Researcher: This site on a rhodanese domain-containing protein from Hyphomicrobiales sets acidic side chains alongside arginines and exposed hydrophobic residues. An antibody has to cover that mixed surface while compensating for the water it strips from charged groups.

The target sequence is: MNRRAFLLLAATCSLPRHAEAQTPLPSLSVRETHEAVKAGKLVLVDIRTSEEWADTGVPEGAIKLDMTGSAFEVRLAALKLDHPGKPIALICRTGNRTSTLQKKLAGRGWTNLIDVRGGLLGNPKDKGWLAEGLPVTTYP

The starting antibody Fv, numbered sequentially along each chain, is: VH: EVQLVQSGAEVKKPGASVKVSCKASGFTILDFLMHWVRQRPGQGLEWIGWIDAELSQTMFDPKFQGKARITVDASISTAYLELSRLRSDDTAVYYCSRFLGRYWGQGTLVTVSS VL: AVVMTQTPLSLPVTLGQPASISCKSSQSLSSGNGNATLNWFQQRPGQSPKRLIYLASNRTSGVPDRFSGSGSGTDFTLKISRVEAEDLGVYYCWQYDYSSSTFGQGTKLEIK

The two are predicted to dock like this:
Amino acid sequence: MNRRAFLLLAATCSLPRHAEAQTPLPSLSVRETHEAVKAGKLVLVDIRTSEEWADTGVPEGAIKLDMTGSAFEVRLAALKLDHPGKPIALICRTGNRTSTLQKKLAGRGWTNLIDVRGGLLGNPKDKGWLAEGLPVTTYP
Amino acid sequence: EVQLVQSGAEVKKPGASVKVSCKASGFTILDFLMHWVRQRPGQGLEWIGWIDAELSQTMFDPKFQGKARITVDASISTAYLELSRLRSDDTAVYYCSRFLGRYWGQGTLVTVSS
Amino acid sequence: AVVMTQTPLSLPVTLGQPASISCKSSQSLSSGNGNATLNWFQQRPGQSPKRLIYLASNRTSGVPDRFSGSGSGTDFTLKISRVEAEDLGVYYCWQYDYSSSTFGQGTKLEIK
């Protein structure tokens, strides 16, 4: 009996989504995201607050949807239905909120969500939208 | 209305430490990087460092590495700058700001004299 | 580390006339996509700094349209189309990324 393979086999019978959560969830760099938005290949959603949008602008082509709003998940689900087959890429300040959100929703059976690494401002590992010089739309 | 309100002026002797506070209102402090800037008498602005409280990450200009500490107490929406081993050339006004500089505190004069 | 060099350091002006302030970085602040992580600040005597321009060319809300920013790569400019008395003070450029940031030395705008 091996420690992890045995647990996964038992959990797969009981918790099949847990086994899927061990597969790396998809992510894109900010530059890859910008190119995919320009090509019409994904829907980009900025999940930050309105104060954050006012501070930096919003990535060009992004839909603004504040994740702190009570209707957030309903509105995100509506976007998925309005764009069948298209991935939804989620962008925040540094990538932390969107990676956490992606994992949470994947664990609840959501699919085709992409984490945008680095967000607007970047983090120690990934450059952000602003540092890559990518276009923004001013807010409001 | 966004406001950053700093603690009052401090007078310190060389070798002492100082802790300046910056209370934020009108926004969630964890959603933004907070940074500190120094201005010595008659001189320009000098960036000290920033804190990302969400990621528990700080960065400093090399001249402040090991001299400055930046912390956030999110429960009272307050950022702090602590400077150690003060010298007379640390006499300056110290500003807090929301990182991209849209909002600034009023400044805190720290005077270091023997 | 990125060095930011402002010229001139002192800029005497006549009220009602244009003014132009240069800021040069030791490294490119754009990857060729147009936006740059460079902001401009104004500091009036005895006051805290105020942000005028972000991302090289975007005016902060409430900043008069006589202020404009431009430039890319290593060369950036702040222009005031018609200097007013309340514009007197010191102007700073500032570059940033997640790892570090640097102010220019400042340009003092003063009456001739």

Modeller: The structures and binding changes here all come from a computational assessment of predicted interfaces, not from measurement.

Researcher: What happens on changing VH phenylalanine 32 to asparagine? Its ring lies against target Glu51, Glu52 and Asp55.

Modeller: That variant is expected to be a far weaker binder, so the start remains the working design. No reliable bound arrangement emerges. A small amide probably cannot replace the ring's broad packing surface.

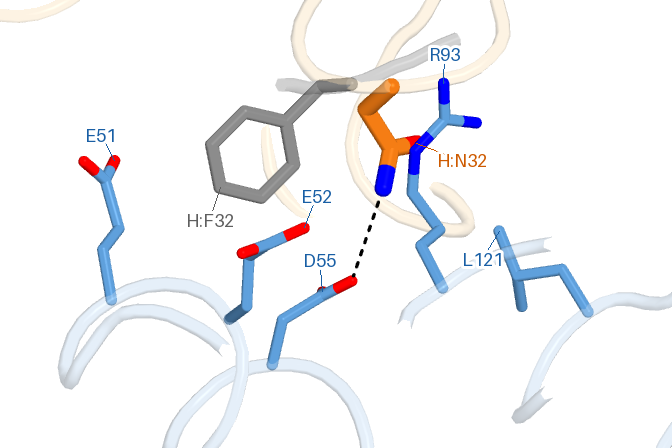
VH phenylalanine 32 to asparagine, with the old side chain gray, the new one orange, and target Glu51, Glu52, Asp55, Arg93 and Leu121 blue. Throughout, dashed lines are the polar contacts of just the one model drawn; the text follows the consensus of the predictions, so the two can differ.

Researcher: What about VH phenylalanine 32 to leucine, at that same acidic patch, with VH arginine 102 to tryptophan? The arginine grazes target Ala54 and Asp55.

Modeller: The calculation strongly disfavors the pair, and neither is kept. The antibody cannot be placed with confidence. Leucine may be a poor substitute for a flat ring, or tryptophan may be too bulky, but their effects cannot be separated.

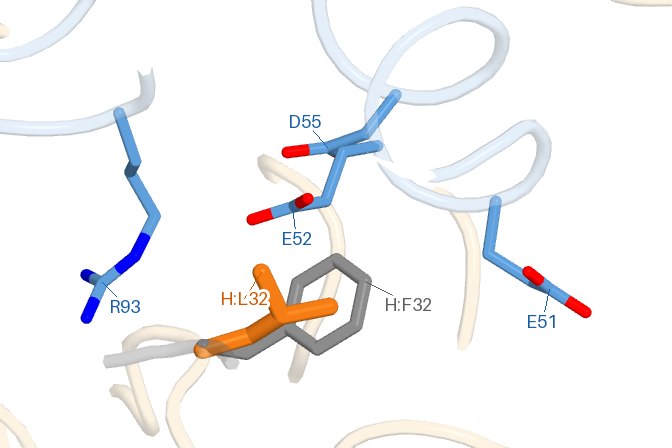
VH phenylalanine 32 to leucine, beside target Glu51, Glu52, Asp55 and Arg93.

Researcher: Take VH aspartate 31 to asparagine. The aspartate rests against target Glu52, another negative charge, and its backbone hydrogen-bonds to target Arg93.

Modeller: This is expected to be a stronger binder and becomes the working design. VH Asn31 keeps the packing and the backbone bond. Removing the repulsion while preserving shape likely outweighs the losses elsewhere: the salt bridge from VH Arg98 to target Glu51, and the hydrogen bond from VL Ser31 to the backbone of target Glu132.

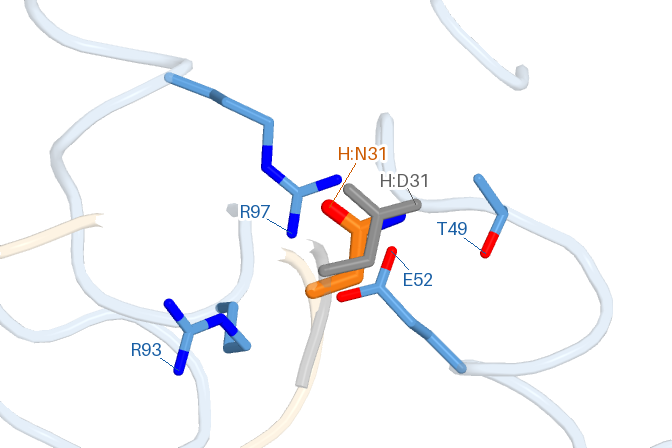
VH aspartate 31 to asparagine, with target Thr49, Glu52, Arg93 and Arg97.

Researcher: How does VL aspartate 97 to lysine fare? The aspartate only brushes target Ala131.

Modeller: It is heavily disfavored by the calculation and dropped. There is no dependable pose, and so slight an original contact does not explain the result.

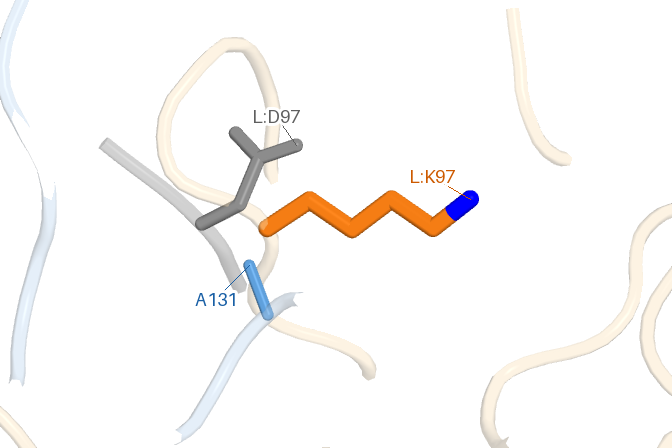
VL aspartate 97 to lysine, near target Ala131.

Researcher: And VH phenylalanine 99 to glycine, in CDR-H3? That ring sits against target Leu121.

Modeller: The calculation favors it, and it joins the working design. VH Gly99 merely skims target Asp55, but neighboring VH Leu100 gains a backbone hydrogen bond to that aspartate, and VL Ser31 recovers its bond to target Glu132. Glycine may let the loop settle into a better position.

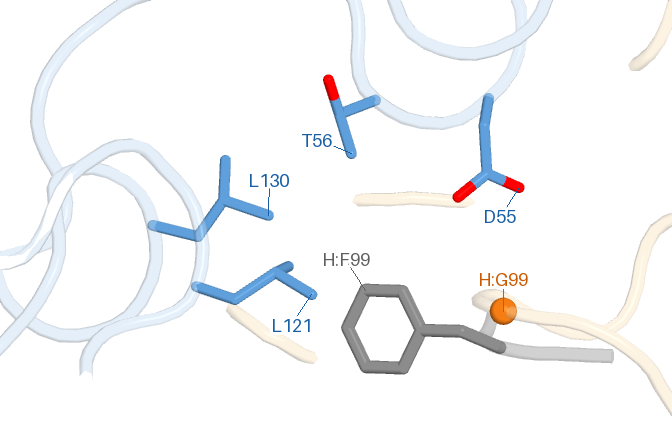
VH phenylalanine 99 to glycine, with target Asp55, Thr56, Leu121 and Leu130.

Researcher: Consider VH asparagine 31 to glycine with VH arginine 98 to phenylalanine. The asparagine contacts target Glu52 and Arg93, while the arginine now scarcely reaches target Glu51 and Asp55.

Modeller: A much weaker binder is expected, so the working design stands. No trustworthy complex is predicted. Lost packing at VH position 31 or lost positive charge near the target's acids could each contribute.

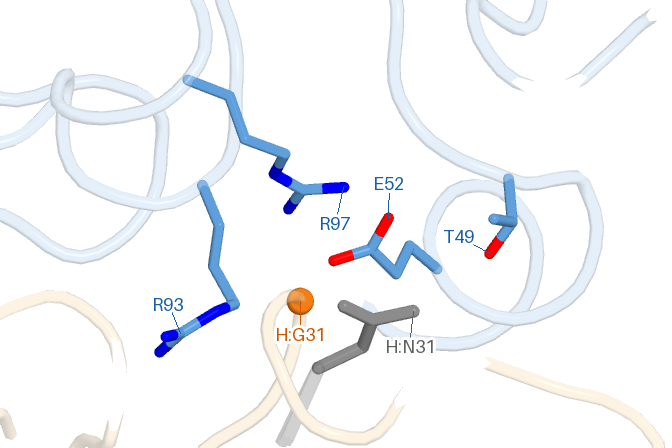
VH asparagine 31 to glycine, with target Thr49, Glu52, Arg93 and Arg97.

Researcher: What of VL asparagine 33 to threonine with VL tyrosine 54 to phenylalanine? The asparagine lightly touches target Arg31, Gly133 and Leu134, and the framework tyrosine grazes target Asp55, Thr56 and Thr138.

Modeller: Predicted binding is about the same, and neither is carried forward. VL Thr33 hydrogen-bonds to the backbone of target Gly133, while VL Phe54 keeps the same glancing contacts. The new bond may simply replace one to water.

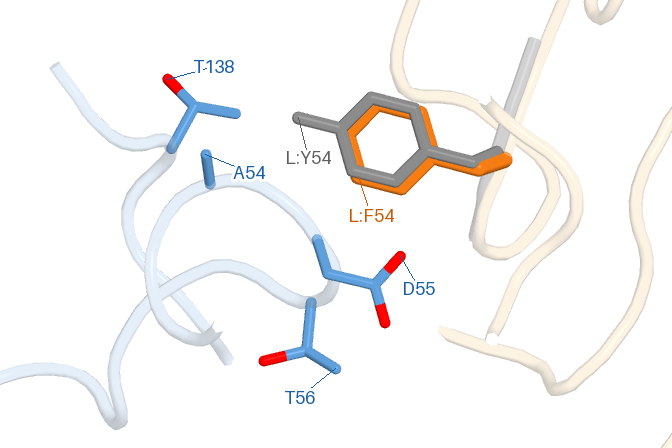
VL tyrosine 54 to phenylalanine, near target Ala54, Asp55, Thr56 and Thr138.

Researcher: Another variant combines VH phenylalanine 32 to glutamate, at the acidic patch, with VL asparagine 58 to arginine. That asparagine leans on target Thr138. What is predicted?

Modeller: The combination is strongly disfavored and set aside. VH Glu32 brings negative charge close to target Glu52 and Asp55, a plausible cause, though not an isolated one. VL Arg58 packs against target Val136 and hydrogen-bonds to its backbone, and VL Arg51 gains a salt bridge to target Asp55. However, VH Leu100, VL Ser31 and VL Tyr98 lose their interactions with target Thr56, Glu132 and Leu121, respectively.

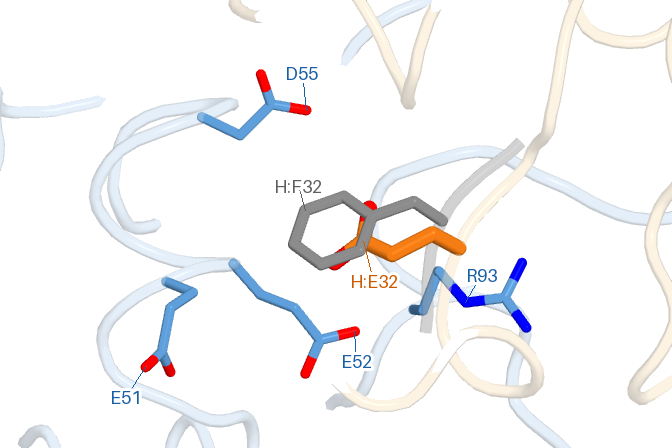
VH phenylalanine 32 to glutamate, facing target Glu51, Glu52, Asp55 and Arg93.

Researcher: And VH phenylalanine 32 to arginine alone, replacing the ring against those same acids?

Modeller: It is expected to be a far weaker binder and is not kept. VH Arg32 forms salt bridges with target Glu51 and Glu52, but also approaches the positive target Arg97. Despite some gains elsewhere, its VH neighbors Leu30, Asn31 and Leu33 lose interactions with target Arg93, Glu52 and Leu121, respectively. The ring's fit seems to matter more here than complementary charge.

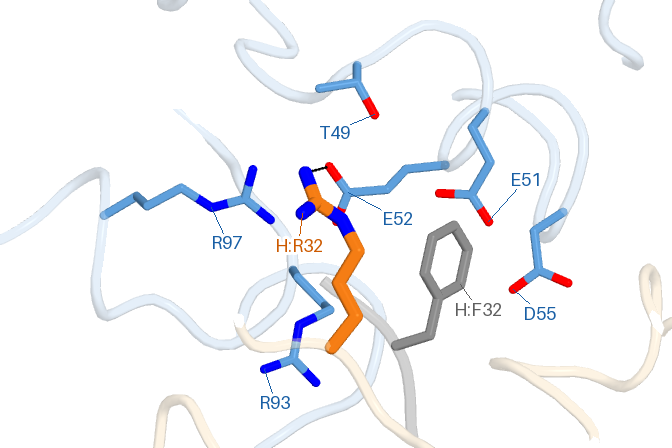
VH phenylalanine 32 to arginine, among target Glu51, Glu52, Asp55, Arg93 and Arg97.

Researcher: What does VH leucine 33 to tyrosine do? The leucine nestles against target Leu121.

Modeller: The calculation disfavors it by a wide margin, so leucine stays. VH Tyr33 still meets target Leu121, but VL Tyr98 no longer does. The larger side chain may disturb packing that the two chains share.

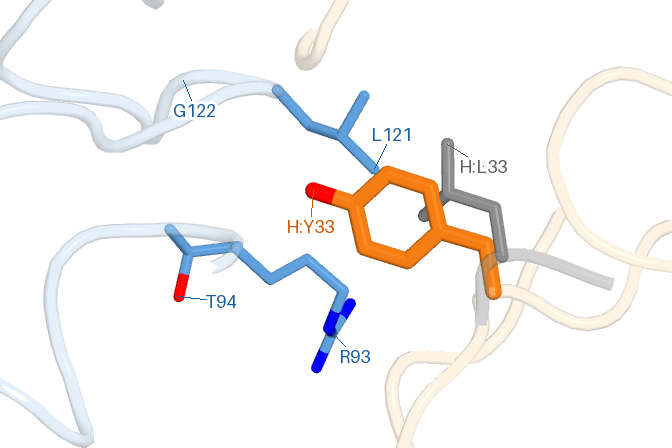
VH leucine 33 to tyrosine, with target Arg93, Thr94, Leu121 and Gly122.

Researcher: How about VL threonine 37 to glutamine with VL asparagine 58 to phenylalanine? The old residues rest on target Leu130 and Thr138, respectively.

Modeller: A stronger binder is expected, and both enter the working design. VL Gln37 stays on target Leu130, VL Phe58 spans target Val136 and Thr138, and VH Leu100 adds packing against target Asp55. Broader nonpolar contact is a likely benefit, although neither substitution can be credited alone.

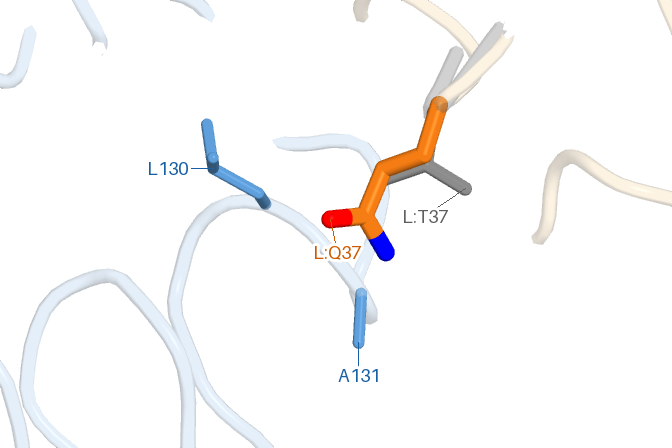
VL threonine 37 to glutamine, beside target Leu130 and Ala131.

Researcher: VL Leu55 also lies against target Leu130. What follows from changing leucine 55 to tryptophan?

Modeller: This variant is sharply disfavored by the calculation and discarded. VL Trp55 reaches target Leu130 and Val136, and VL Asn35 gains a hydrogen bond to the backbone of target Leu134. Yet VL Phe58 loses target Val136, and backbone bonds disappear from VL Gly34 to target Gly133 and from VH Leu100 to target Asp55. The bulky ring probably displaces its neighbors.

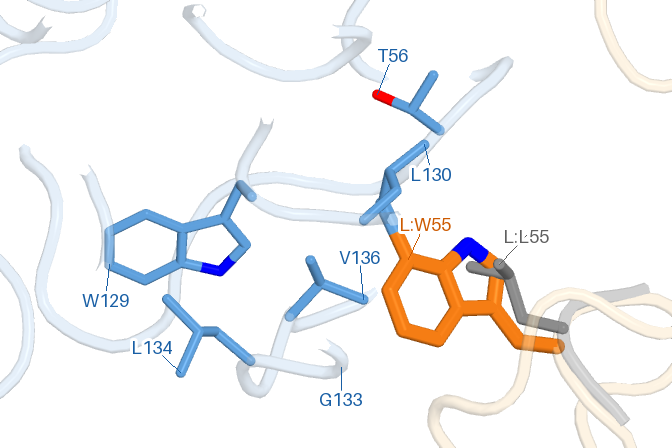
VL leucine 55 to tryptophan, with target Leu130, Gly133, Leu134 and Val136.

Researcher: And VH leucine 30 to threonine? In the working design, that leucine makes only marginal contact with target Arg93.

Modeller: Expected binding is essentially unchanged, and leucine is retained. VH Thr30 is just as peripheral, which suggests a tolerant position. VH Glu54 gains a salt bridge to target Arg97 without evident net benefit.

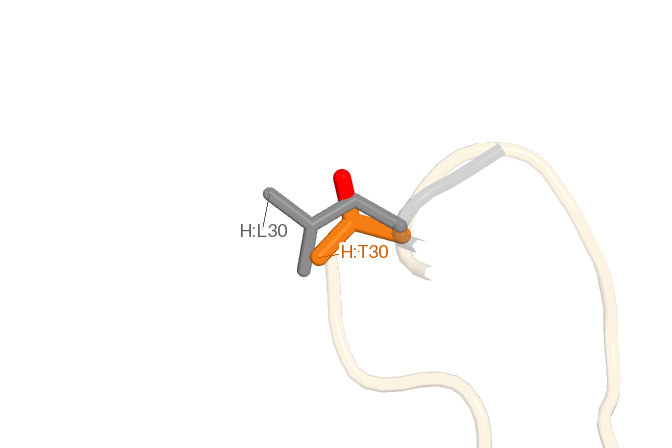
VH leucine 30 to threonine, with no target residue close enough to draw.

Researcher: What about VL tyrosine 98 to phenylalanine? The tyrosine lies along the target loop from Leu121 through Pro124.

Modeller: That is expected to be a weaker binder, so tyrosine remains. VL Phe98 keeps target Gly122, Asn123 and Pro124 but loses Leu121, and VH Leu100 loses its packing against target Asp55. The hydroxyl may extend the ring's reach or help orient it.

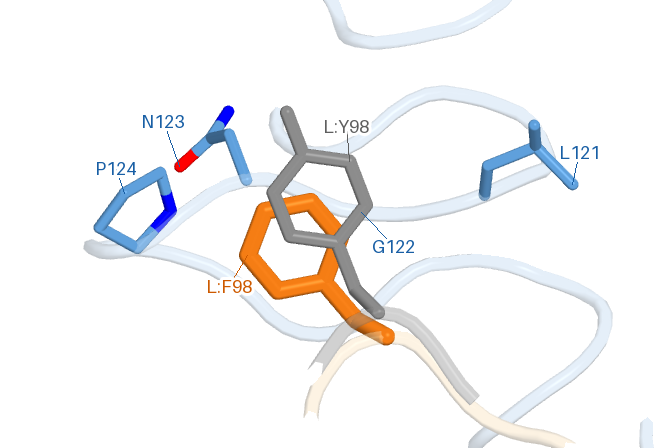
VL tyrosine 98 to phenylalanine, along target Leu121, Gly122, Asn123 and Pro124.

Researcher: Which design comes out best overall?

Modeller: It combines VH aspartate 31 to asparagine and phenylalanine 99 to glycine with VL threonine 37 to glutamine and asparagine 58 to phenylalanine. Its interface is confidently predicted, and it is expected to be a far stronger binder than the start.

Its sequence is: VH: EVQLVQSGAEVKKPGASVKVSCKASGFTILNFLMHWVRQRPGQGLEWIGWIDAELSQTMFDPKFQGKARITVDASISTAYLELSRLRSDDTAVYYCSRGLGRYWGQGTLVTVSS VL: AVVMTQTPLSLPVTLGQPASISCKSSQSLSSGNGNAQLNWFQQRPGQSPKRLIYLASFRTSGVPDRFSGSGSGTDFTLKISRVEAEDLGVYYCWQYDYSSSTFGQGTKLEIK

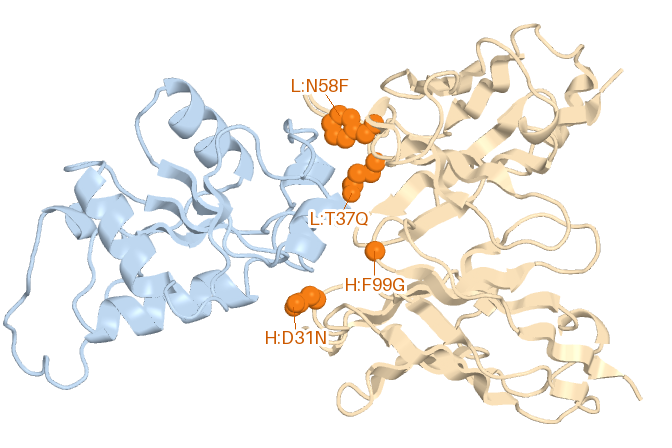
The final complex, with the target pale blue, the binder pale orange, and side chains that differ from the start as orange spheres.

Researcher: So what does this target want from a binder?

Modeller: At the target's acidic helix, the predictions favor phenylalanine at VH 32, a neutral amide at VH 31, and glycine at VH 99, beside the VH Leu100 that contacts target Asp55 and Thr56. VH Asp52 and Glu54 pair with target Arg93, and VH Leu55 covers target Thr94 and Asn96, though no variant tests those positions.

On the more hydrophobic surfaces, the predictions favor leucines at VH 33 and VL 55 against target Leu121 and Leu130, tyrosine at VL 98, and VL Gln37 together with VL Phe58. They argue against enlarging those leucines into aromatics, reversing the charge of VL Asp97, or trading the VH Phe32 ring for a small polar or charged side chain, even one that offers salt bridges.